The binder covers a patch of a DUF1508 domain-containing protein where exposed nonpolar side chains, carried on helices, are bordered by arginines and other polar residues. Every structure described here is computed, and every effect on binding is a prediction drawn from the modelled interface rather than a measurement.

Target sequence: MNGSEAMAAKKWIYEVKYTDGEEYAYTAPDGKPKSKKLPTVRVEAENRLNAVVAAARKWGVGWTGVARGVECEIIGPAKKKGDENE

Starting design, a 91-residue minibinder: SMSFLEAIMLLVYFASFNFKDPKMDLKDIKSFLKSLKKKYKKDKKARKLIKQAQRVLKKISKRVDKDEKAVSKEEVRNTLIEIMKILSKVQ

The binder's first helix supplies most of the nonpolar contact. Its Glu6, Met9, Leu10 and Tyr13 gather around target Trp63, while Leu10, Leu11 and Phe14 meet target Leu49. In the following loop, Phe17 rests against target Arg68. The second helix brings Phe32 to target Leu49 and adds polar contacts: Asp25 and Asp28 pair with target Arg48, and Ser31 hydrogen-bonds to target Asn47. Each variant is made from the current lead, initially this design.

## Variant 1: positions 14, 18, 25 and 38

With isoleucine in place of Phe14, histidine in place of Asn18, glutamate in place of Asp25 and asparagine in place of Lys38, predicted binding appears greatly diminished. Phe14 lies against target Arg48 and Leu49, and Asp25 forms a salt bridge with that arginine, whereas Asn18 and Lys38 only graze the target. Positions 14 and 25 are thus the likelier causes, although no reliable bound structure emerges to show the new contacts.

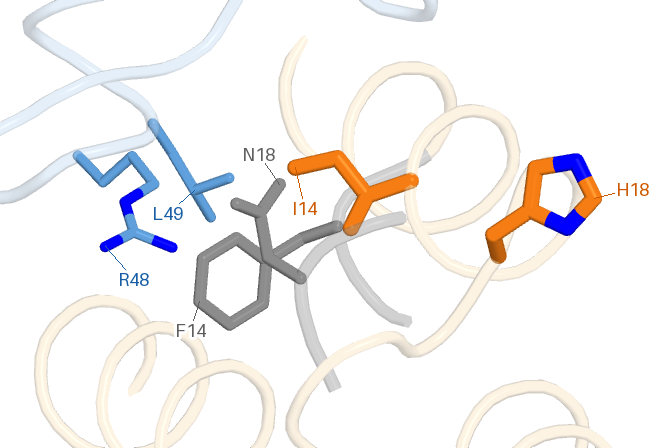
Isoleucine in place of Phe14 and histidine in place of Asn18, with target Arg48 and Leu49; old side chains are gray, new ones orange and target residues blue. These views use one predicted model apiece and draw its polar contacts as dashes; the description keeps to bonds found in a majority of the models.

## Variant 2: position 35

Carrying glutamine in place of Ser35, the binder is predicted to bind better than the current lead. The serine, on the second helix, scarcely reaches target Glu46 and Asn50. Glutamine hydrogen-bonds to both and to target Asn47, and also packs against the glutamate. Its extra length apparently brings an amide, both donor and acceptor, within reach of this polar cluster. The variant becomes the current lead.

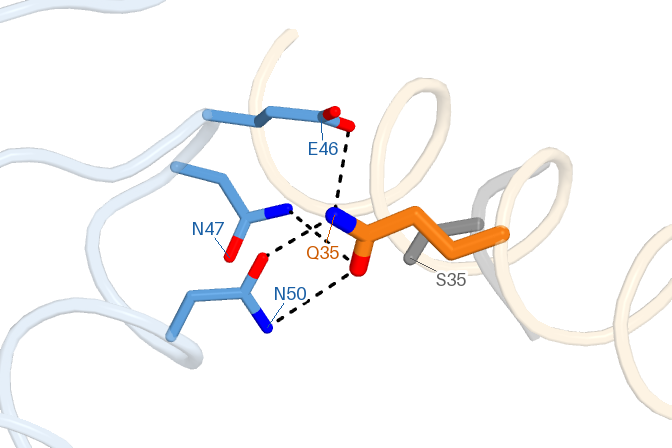
Glutamine in place of Ser35, with target Glu46, Asn47 and Asn50.

## Variant 3: positions 14, 25, 27 and 32

Judged against the current lead, arginine in place of Phe14, valine in place of Asp25, arginine in place of Lys27 and glutamine in place of Phe32 confer much weaker predicted binding. No convincing complex is obtained. Lys27 has no steady partner, but the other mutations remove two rings from target Leu49 and an acid from target Arg48, and any of these losses could contribute.

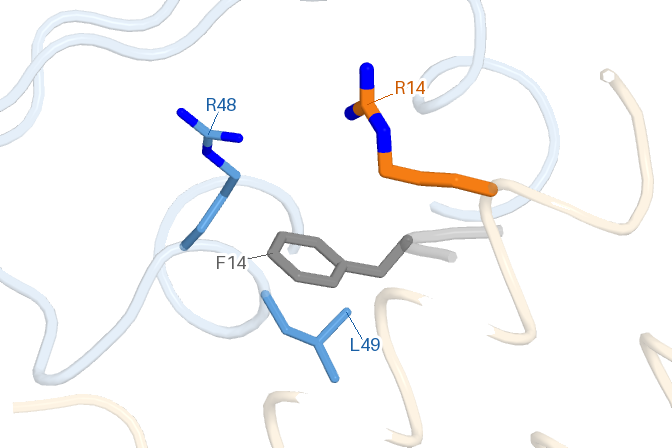
Arginine in place of Phe14, with target Arg48 and Leu49.

## Variant 4: positions 28 and 32

Introducing leucine in place of Asp28 and serine in place of Phe32 sharply lowers predicted affinity. Asp28 holds target Arg48 through a salt bridge and a hydrogen bond to its backbone, and a leucine side chain can make neither. Serine is probably too small to cover target Leu49 as Phe32 does. The binder's placement becomes uncertain, and the two effects cannot be separated.

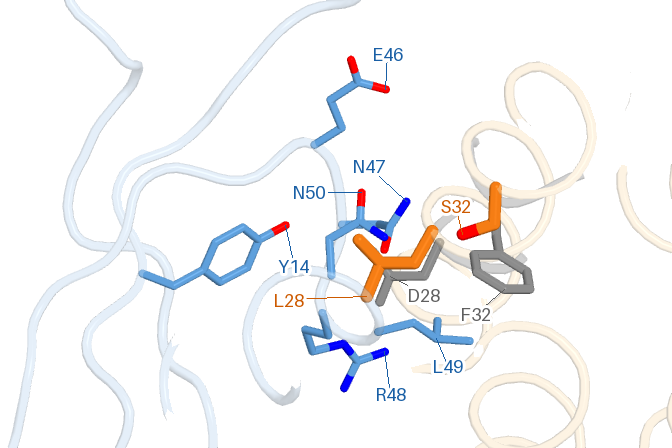
Leucine in place of Asp28 and serine in place of Phe32, overlaid on the lead's pose near target Asn47, Arg48 and Leu49.

## Variant 5: position 17

With tyrosine in place of Phe17, predicted binding appears essentially unaffected. Either ring lies against target Arg68, suggesting that the added hydroxyl contributes little. A new hydrogen bond from the backbone of binder Asn18 to target Arg48 brings no clear benefit, and the current lead keeps phenylalanine.

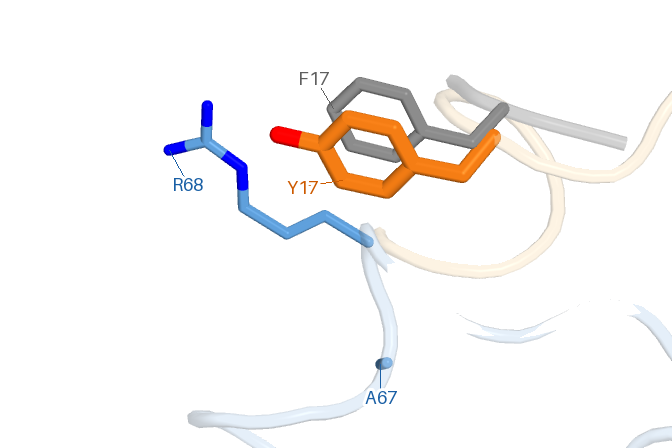
Tyrosine in place of Phe17, with target Ala67 and Arg68.

## Variant 6: positions 11 and 35

Carrying glutamine in place of Leu11 and glutamate in place of Gln35, the binder is severely impaired in predicted binding. The first mutation makes a partner of target Leu49 polar. The second removes a hydrogen-bond donor and sets a negative charge beside target Glu46. Both are plausible liabilities, though no dependable complex confirms either.

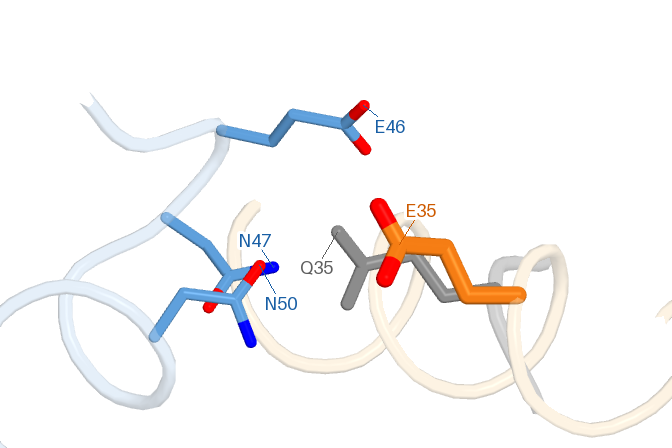
Glutamate in place of Gln35, overlaid on the lead's pose near target Glu46, Asn47 and Asn50.

## Variant 7: positions 6 and 28

Compared with the current lead, glutamine in place of Glu6 and asparagine in place of Asp28 confer greatly diminished binding in the prediction. In the lead, Glu6 hydrogen-bonds to target Trp63 and Asp28 pairs with target Arg48. The amides nearly preserve shape, yet the binder finds no well-defined position, which points to lost charge, perhaps chiefly at the salt bridge.

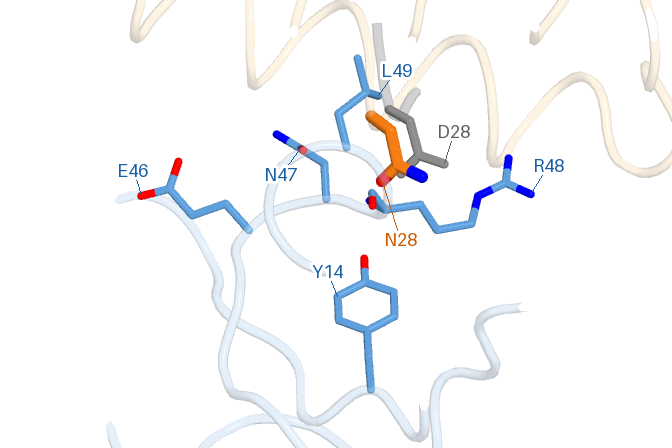
Asparagine in place of Asp28, overlaid on the lead's pose near target Asn47 and Arg48.

## Variant 8: position 14

Introducing isoleucine in place of Phe14, this time alone, greatly lowers predicted affinity. The phenyl ring spans target Arg48 and Leu49, whereas the isoleucine variant cannot be placed reliably. Hydrophobicity alone seems insufficient, since a shorter, branched side chain lacks the ring's reach and flat face. This mutation could by itself account for the outcome of variant 1.

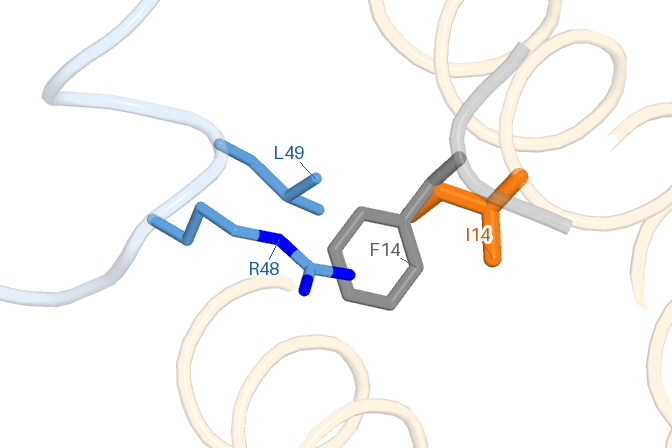
Isoleucine in place of Phe14, with target Arg48 and Leu49.

## Variant 9: positions 6, 17, 20 and 27

With serine in place of Glu6, tyrosine in place of both Phe17 and Lys20, and phenylalanine in place of Lys27, modelled binding appears much diminished. The bound arrangement is unresolved. Tyr17 is tolerated alone and Lys27 makes no lasting contact, so suspicion falls on the loss of Glu6 from target Trp63 and of the salt bridge between Lys20 and target Glu71.

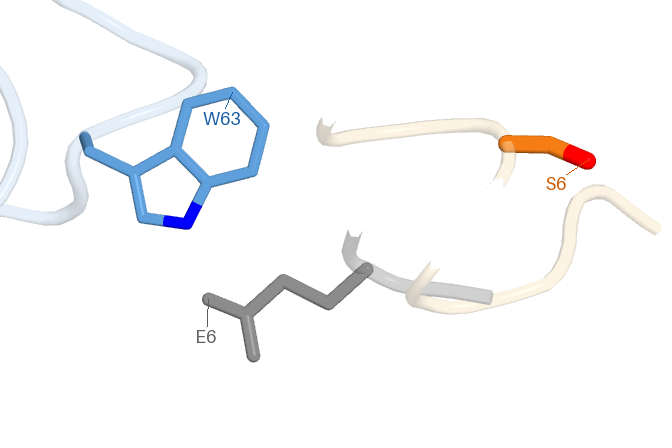
Serine in place of Glu6, overlaid on the lead's pose near target Trp63.

## Variant 10: positions 10, 24, 27 and 28

Carrying glutamate in place of both Leu10 and Lys27, valine in place of Met24 and arginine in place of Asp28, the binder is expected to bind far more weakly than the current lead. Met24 and Lys27 are peripheral, but Leu10 nestles among target Leu49, Val53 and Trp63, where burying a carboxylate should be costly. Arg28 would also face the like charge of target Arg48. Either could explain why no credible complex results.

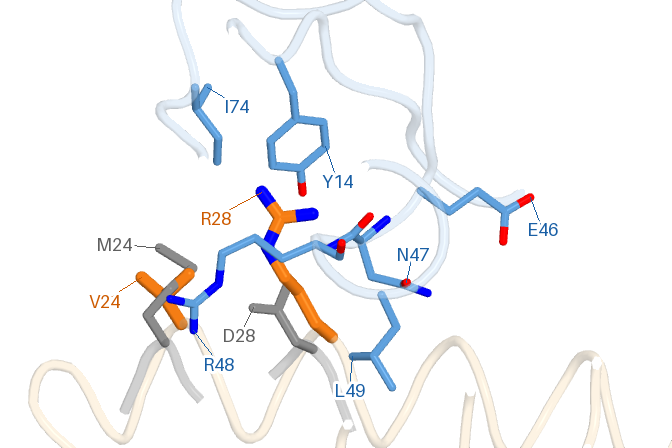
Arginine in place of Asp28 and valine in place of Met24, overlaid on the lead's pose near target Asn47, Arg48 and Ile74.

## Variant 11: positions 17 and 32

Judged against the current lead, tyrosine in place of Phe17 and leucine in place of Phe32 confer far poorer predicted binding. The new contacts are undetermined. Because Tyr17 alone is neutral, Leu32 is the probable cause, suggesting that a smaller aliphatic group cannot replace the ring against target Leu49.

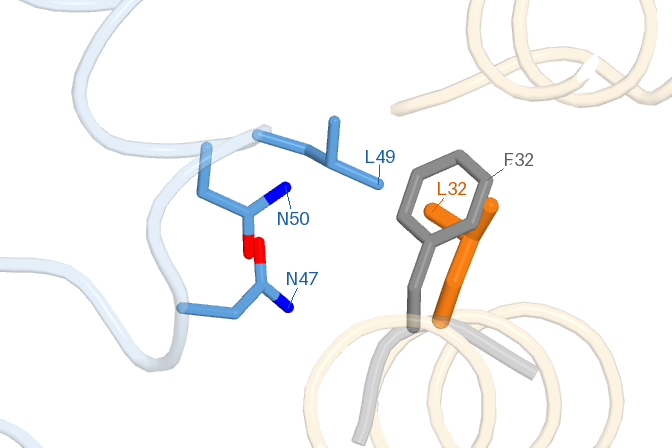
Leucine in place of Phe32, with target Asn47, Leu49 and Asn50.

## Variant 12: positions 13 and 17

Introducing aspartate in place of Tyr13 and methionine in place of Phe17 raises predicted affinity. Tyr13 touches target Trp63 and Ala67; aspartate keeps the alanine contact and forms a salt bridge with target Arg68. Position 17 leaves that arginine, and its flexible methionine settles on target Val52. Elsewhere, binder Met2 gains contact with target Trp63, Glu6 loses its hydrogen bond to that residue, and Gln35 no longer packs against target Glu46.

The pair seems to match the surface better, charge to charge and nonpolar to nonpolar, though neither mutation can be credited alone. Both pass into the current lead.

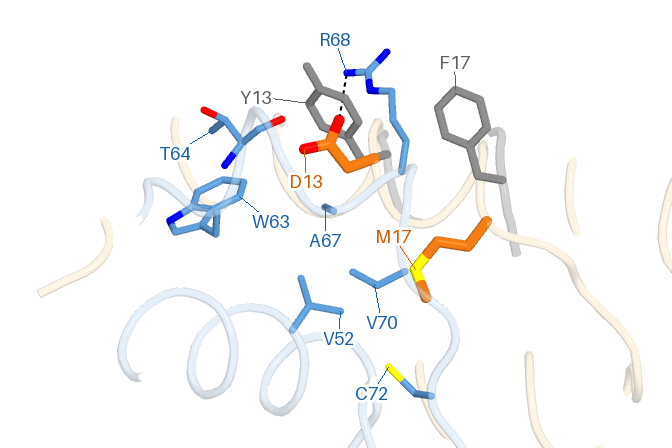
Aspartate in place of Tyr13 and methionine in place of Phe17, with target Val52, Trp63, Ala67 and Arg68.

## Variant 13: positions 11, 24, 31 and 35

With phenylalanine in place of Leu11, glutamine in place of Met24, aspartate in place of Ser31 and glutamate in place of Gln35, predicted binding appears severely diminished. Ser31 and Gln35 both hydrogen-bond to target Asn47, and two acids here may be repelled by neighbouring target Glu46. Phe11 may also crowd target Leu49. Without a trustworthy structure, both remain conjectures.

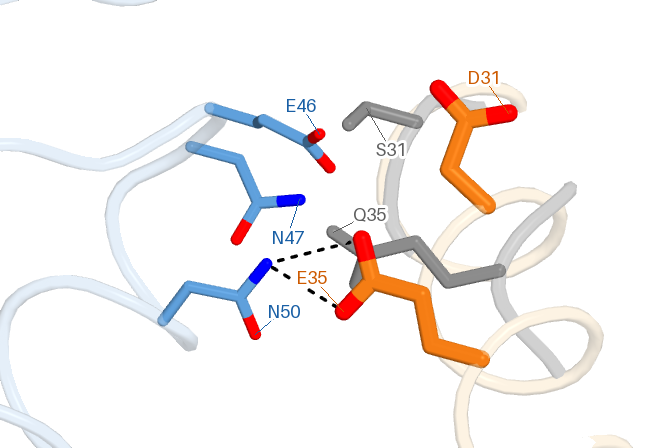
Glutamate in place of Gln35 and aspartate in place of Ser31, with target Glu46, Asn47 and Asn50.

## Variant 14: positions 16, 18, 19 and 29

Carrying phenylalanine in place of Ser16, lysine in place of Asn18, valine in place of Phe19 and alanine in place of Ile29, the binder is improved in predicted binding over the current lead. The old residues make little or no contact with the target. Now Phe16 lies against target Arg68, Lys18 hydrogen-bonds to target Thr19 and forms a salt bridge with target Asp20, and Val19 meets target Glu71. Ala29 stays out of the interface. Binder Asp13 also gains packing against target Arg68, and the backbone of Met24 hydrogen-bonds to target Arg48.

The gain plausibly comes from widening the interface around the binder's loop, although individual contributions are unknown. All four mutations are carried forward.

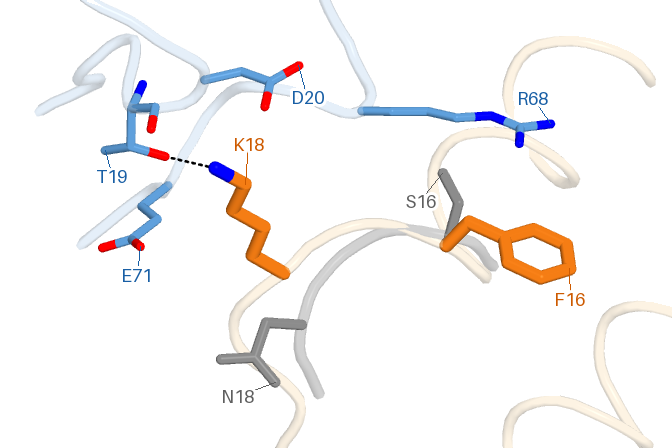
Lysine in place of Asn18 and phenylalanine in place of Ser16, with target Thr19, Asp20, Arg68 and Glu71.

## Variant 15: position 14

Set against the current lead, histidine in place of Phe14 confers much weaker predicted binding. Histidine keeps a flat ring, but it is smaller and more polar, and no assured binding mode remains. Together with the isoleucine result, this suggests that the contact with target Arg48 and Leu49 needs both breadth and nonpolar character.

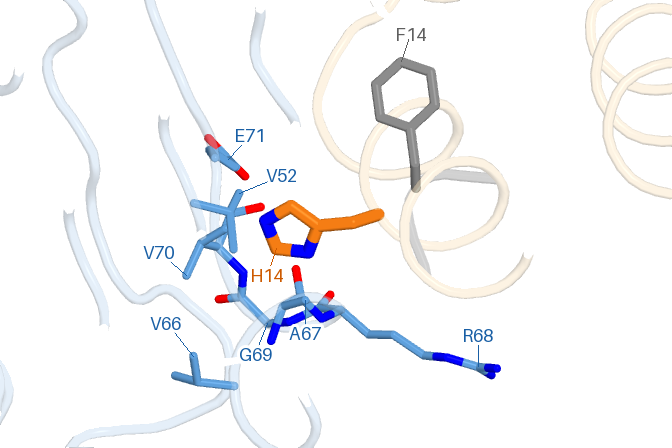
Histidine in place of Phe14, overlaid on the lead's pose, with target Val52, Ala67, Arg68 and Val70.

## Variant 16: positions 6 and 13

Introducing arginine in place of Glu6 and phenylalanine in place of Asp13 steeply lowers computed affinity. The complex is poorly defined. Phenylalanine cannot keep the salt bridge to target Arg68, and arginine may disturb the packing at target Trp63. Since earlier leads accommodate tyrosine at position 13, ring size alone is an unlikely explanation.

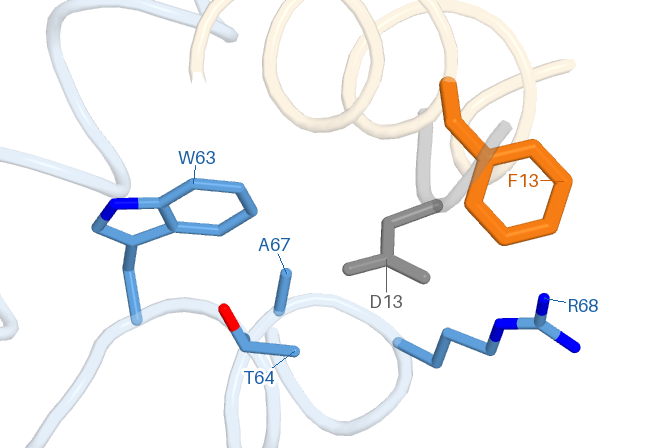
Phenylalanine in place of Asp13, overlaid on the lead's pose near target Trp63, Ala67 and Arg68.

## Variant 17: positions 13 and 18

With proline in place of both Asp13 and Lys18, predicted binding appears greatly diminished. The mutations remove the charges that pair with target Arg68 and Asp20, and the binder has no clear placement. Proline lacks a backbone amide hydrogen, so at position 13 it may also distort the first helix.

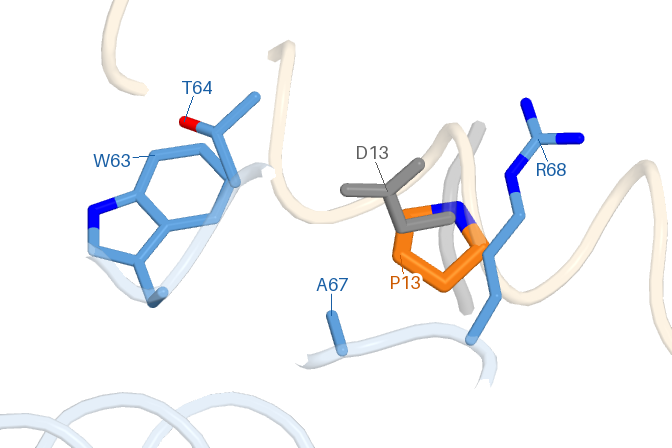
Proline in place of Asp13, overlaid on the lead's pose near target Ala67 and Arg68.

## Variant 18: positions 16 and 24

Carrying serine in place of Phe16 and glutamine in place of Met24, the binder is strongly impaired in modelled binding. Serine gives up the ring against target Arg68, while Met24 bonds to target Arg48 through backbone atoms that glutamine retains. Earlier leads manage with Ser16, and this variant yields no reliable geometry, so the contacts do not fully explain so large a loss.

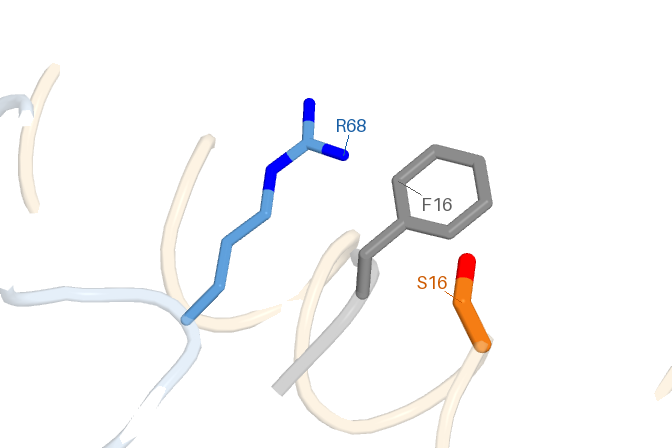
Serine in place of Phe16, overlaid on the lead's pose near target Arg68.

## Variant 19: positions 31 and 32

Judged against the current lead, histidine in place of Ser31 and isoleucine in place of Phe32 confer far weaker predicted binding. The new contacts cannot be established. Histidine may be too bulky where serine hydrogen-bonds to target Asn47, and isoleucine, like leucine, may cover target Leu49 poorly. The current lead stands.

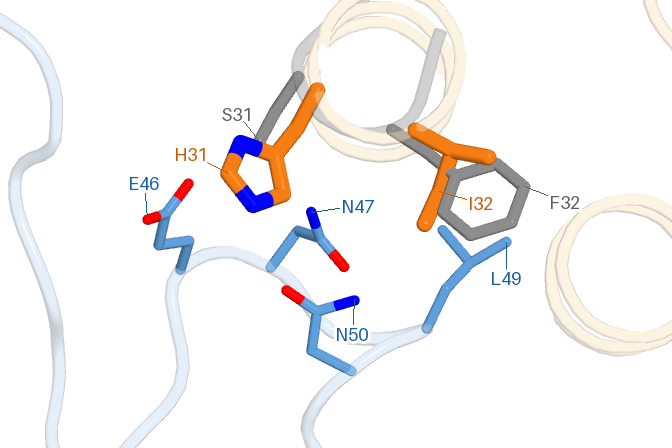
Histidine in place of Ser31 and isoleucine in place of Phe32, overlaid on the lead's pose near target Asn47 and Leu49.

## The resulting interface

The best design is variant 14, predicted to bind far better than the starting design. It differs from the start by Asp13, Phe16, Met17, Lys18, Val19, Ala29 and Gln35.

Final sequence: SMSFLEAIMLLVDFAFMKVKDPKMDLKDAKSFLKQLKKKYKKDKKARKLIKQAQRVLKKISKRVDKDEKAVSKEEVRNTLIEIMKILSKVQ

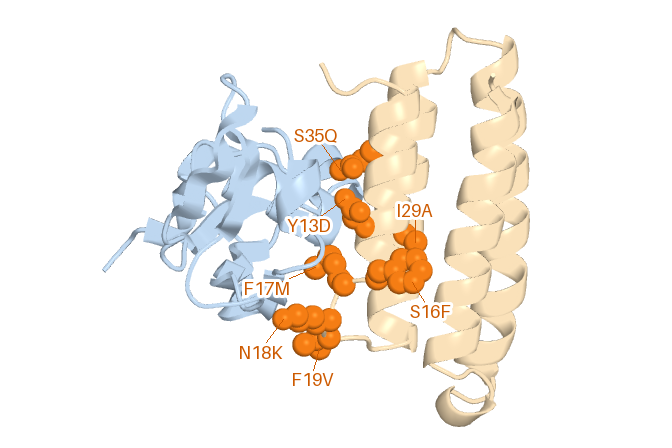
The final complex, with the target pale blue, the binder pale orange and side chains that differ from the start as orange spheres.

The predictions favor a nonpolar centre over target Leu49, Val52, Val53 and Trp63, supplied by binder Met9, Leu10, Leu11, Phe14, Met17 and Phe32. The case for phenylalanine is firmest at position 14, where isoleucine and histidine each fare badly alone. Every replacement of Phe32 also fares badly, though always alongside other mutations.

Around this centre, they favor side chains that complement the target's polar groups. Target Arg48 is met by acids at binder positions 25 and 28, target Arg68 by an acid at 13 and a ring at 16, and target Thr19 and Asp20 by lysine at 18. The target's Glu46, Asn47 and Asn50 cluster suits neutral hydrogen-bonding partners: serine at 31 and glutamine at 35, the latter being the only gain traced to a single mutation.

The predictions weigh against shrinking the central rings, putting polar groups at positions 10 and 11, removing the acids that face the target's arginines, adding acids beside target Glu46, and placing proline at the contacts. Variants that replace binder Glu6 also do poorly. Most of these cautions rest on combined mutations, so they describe the preferred chemistry of each region more securely than the cost of any one substitution.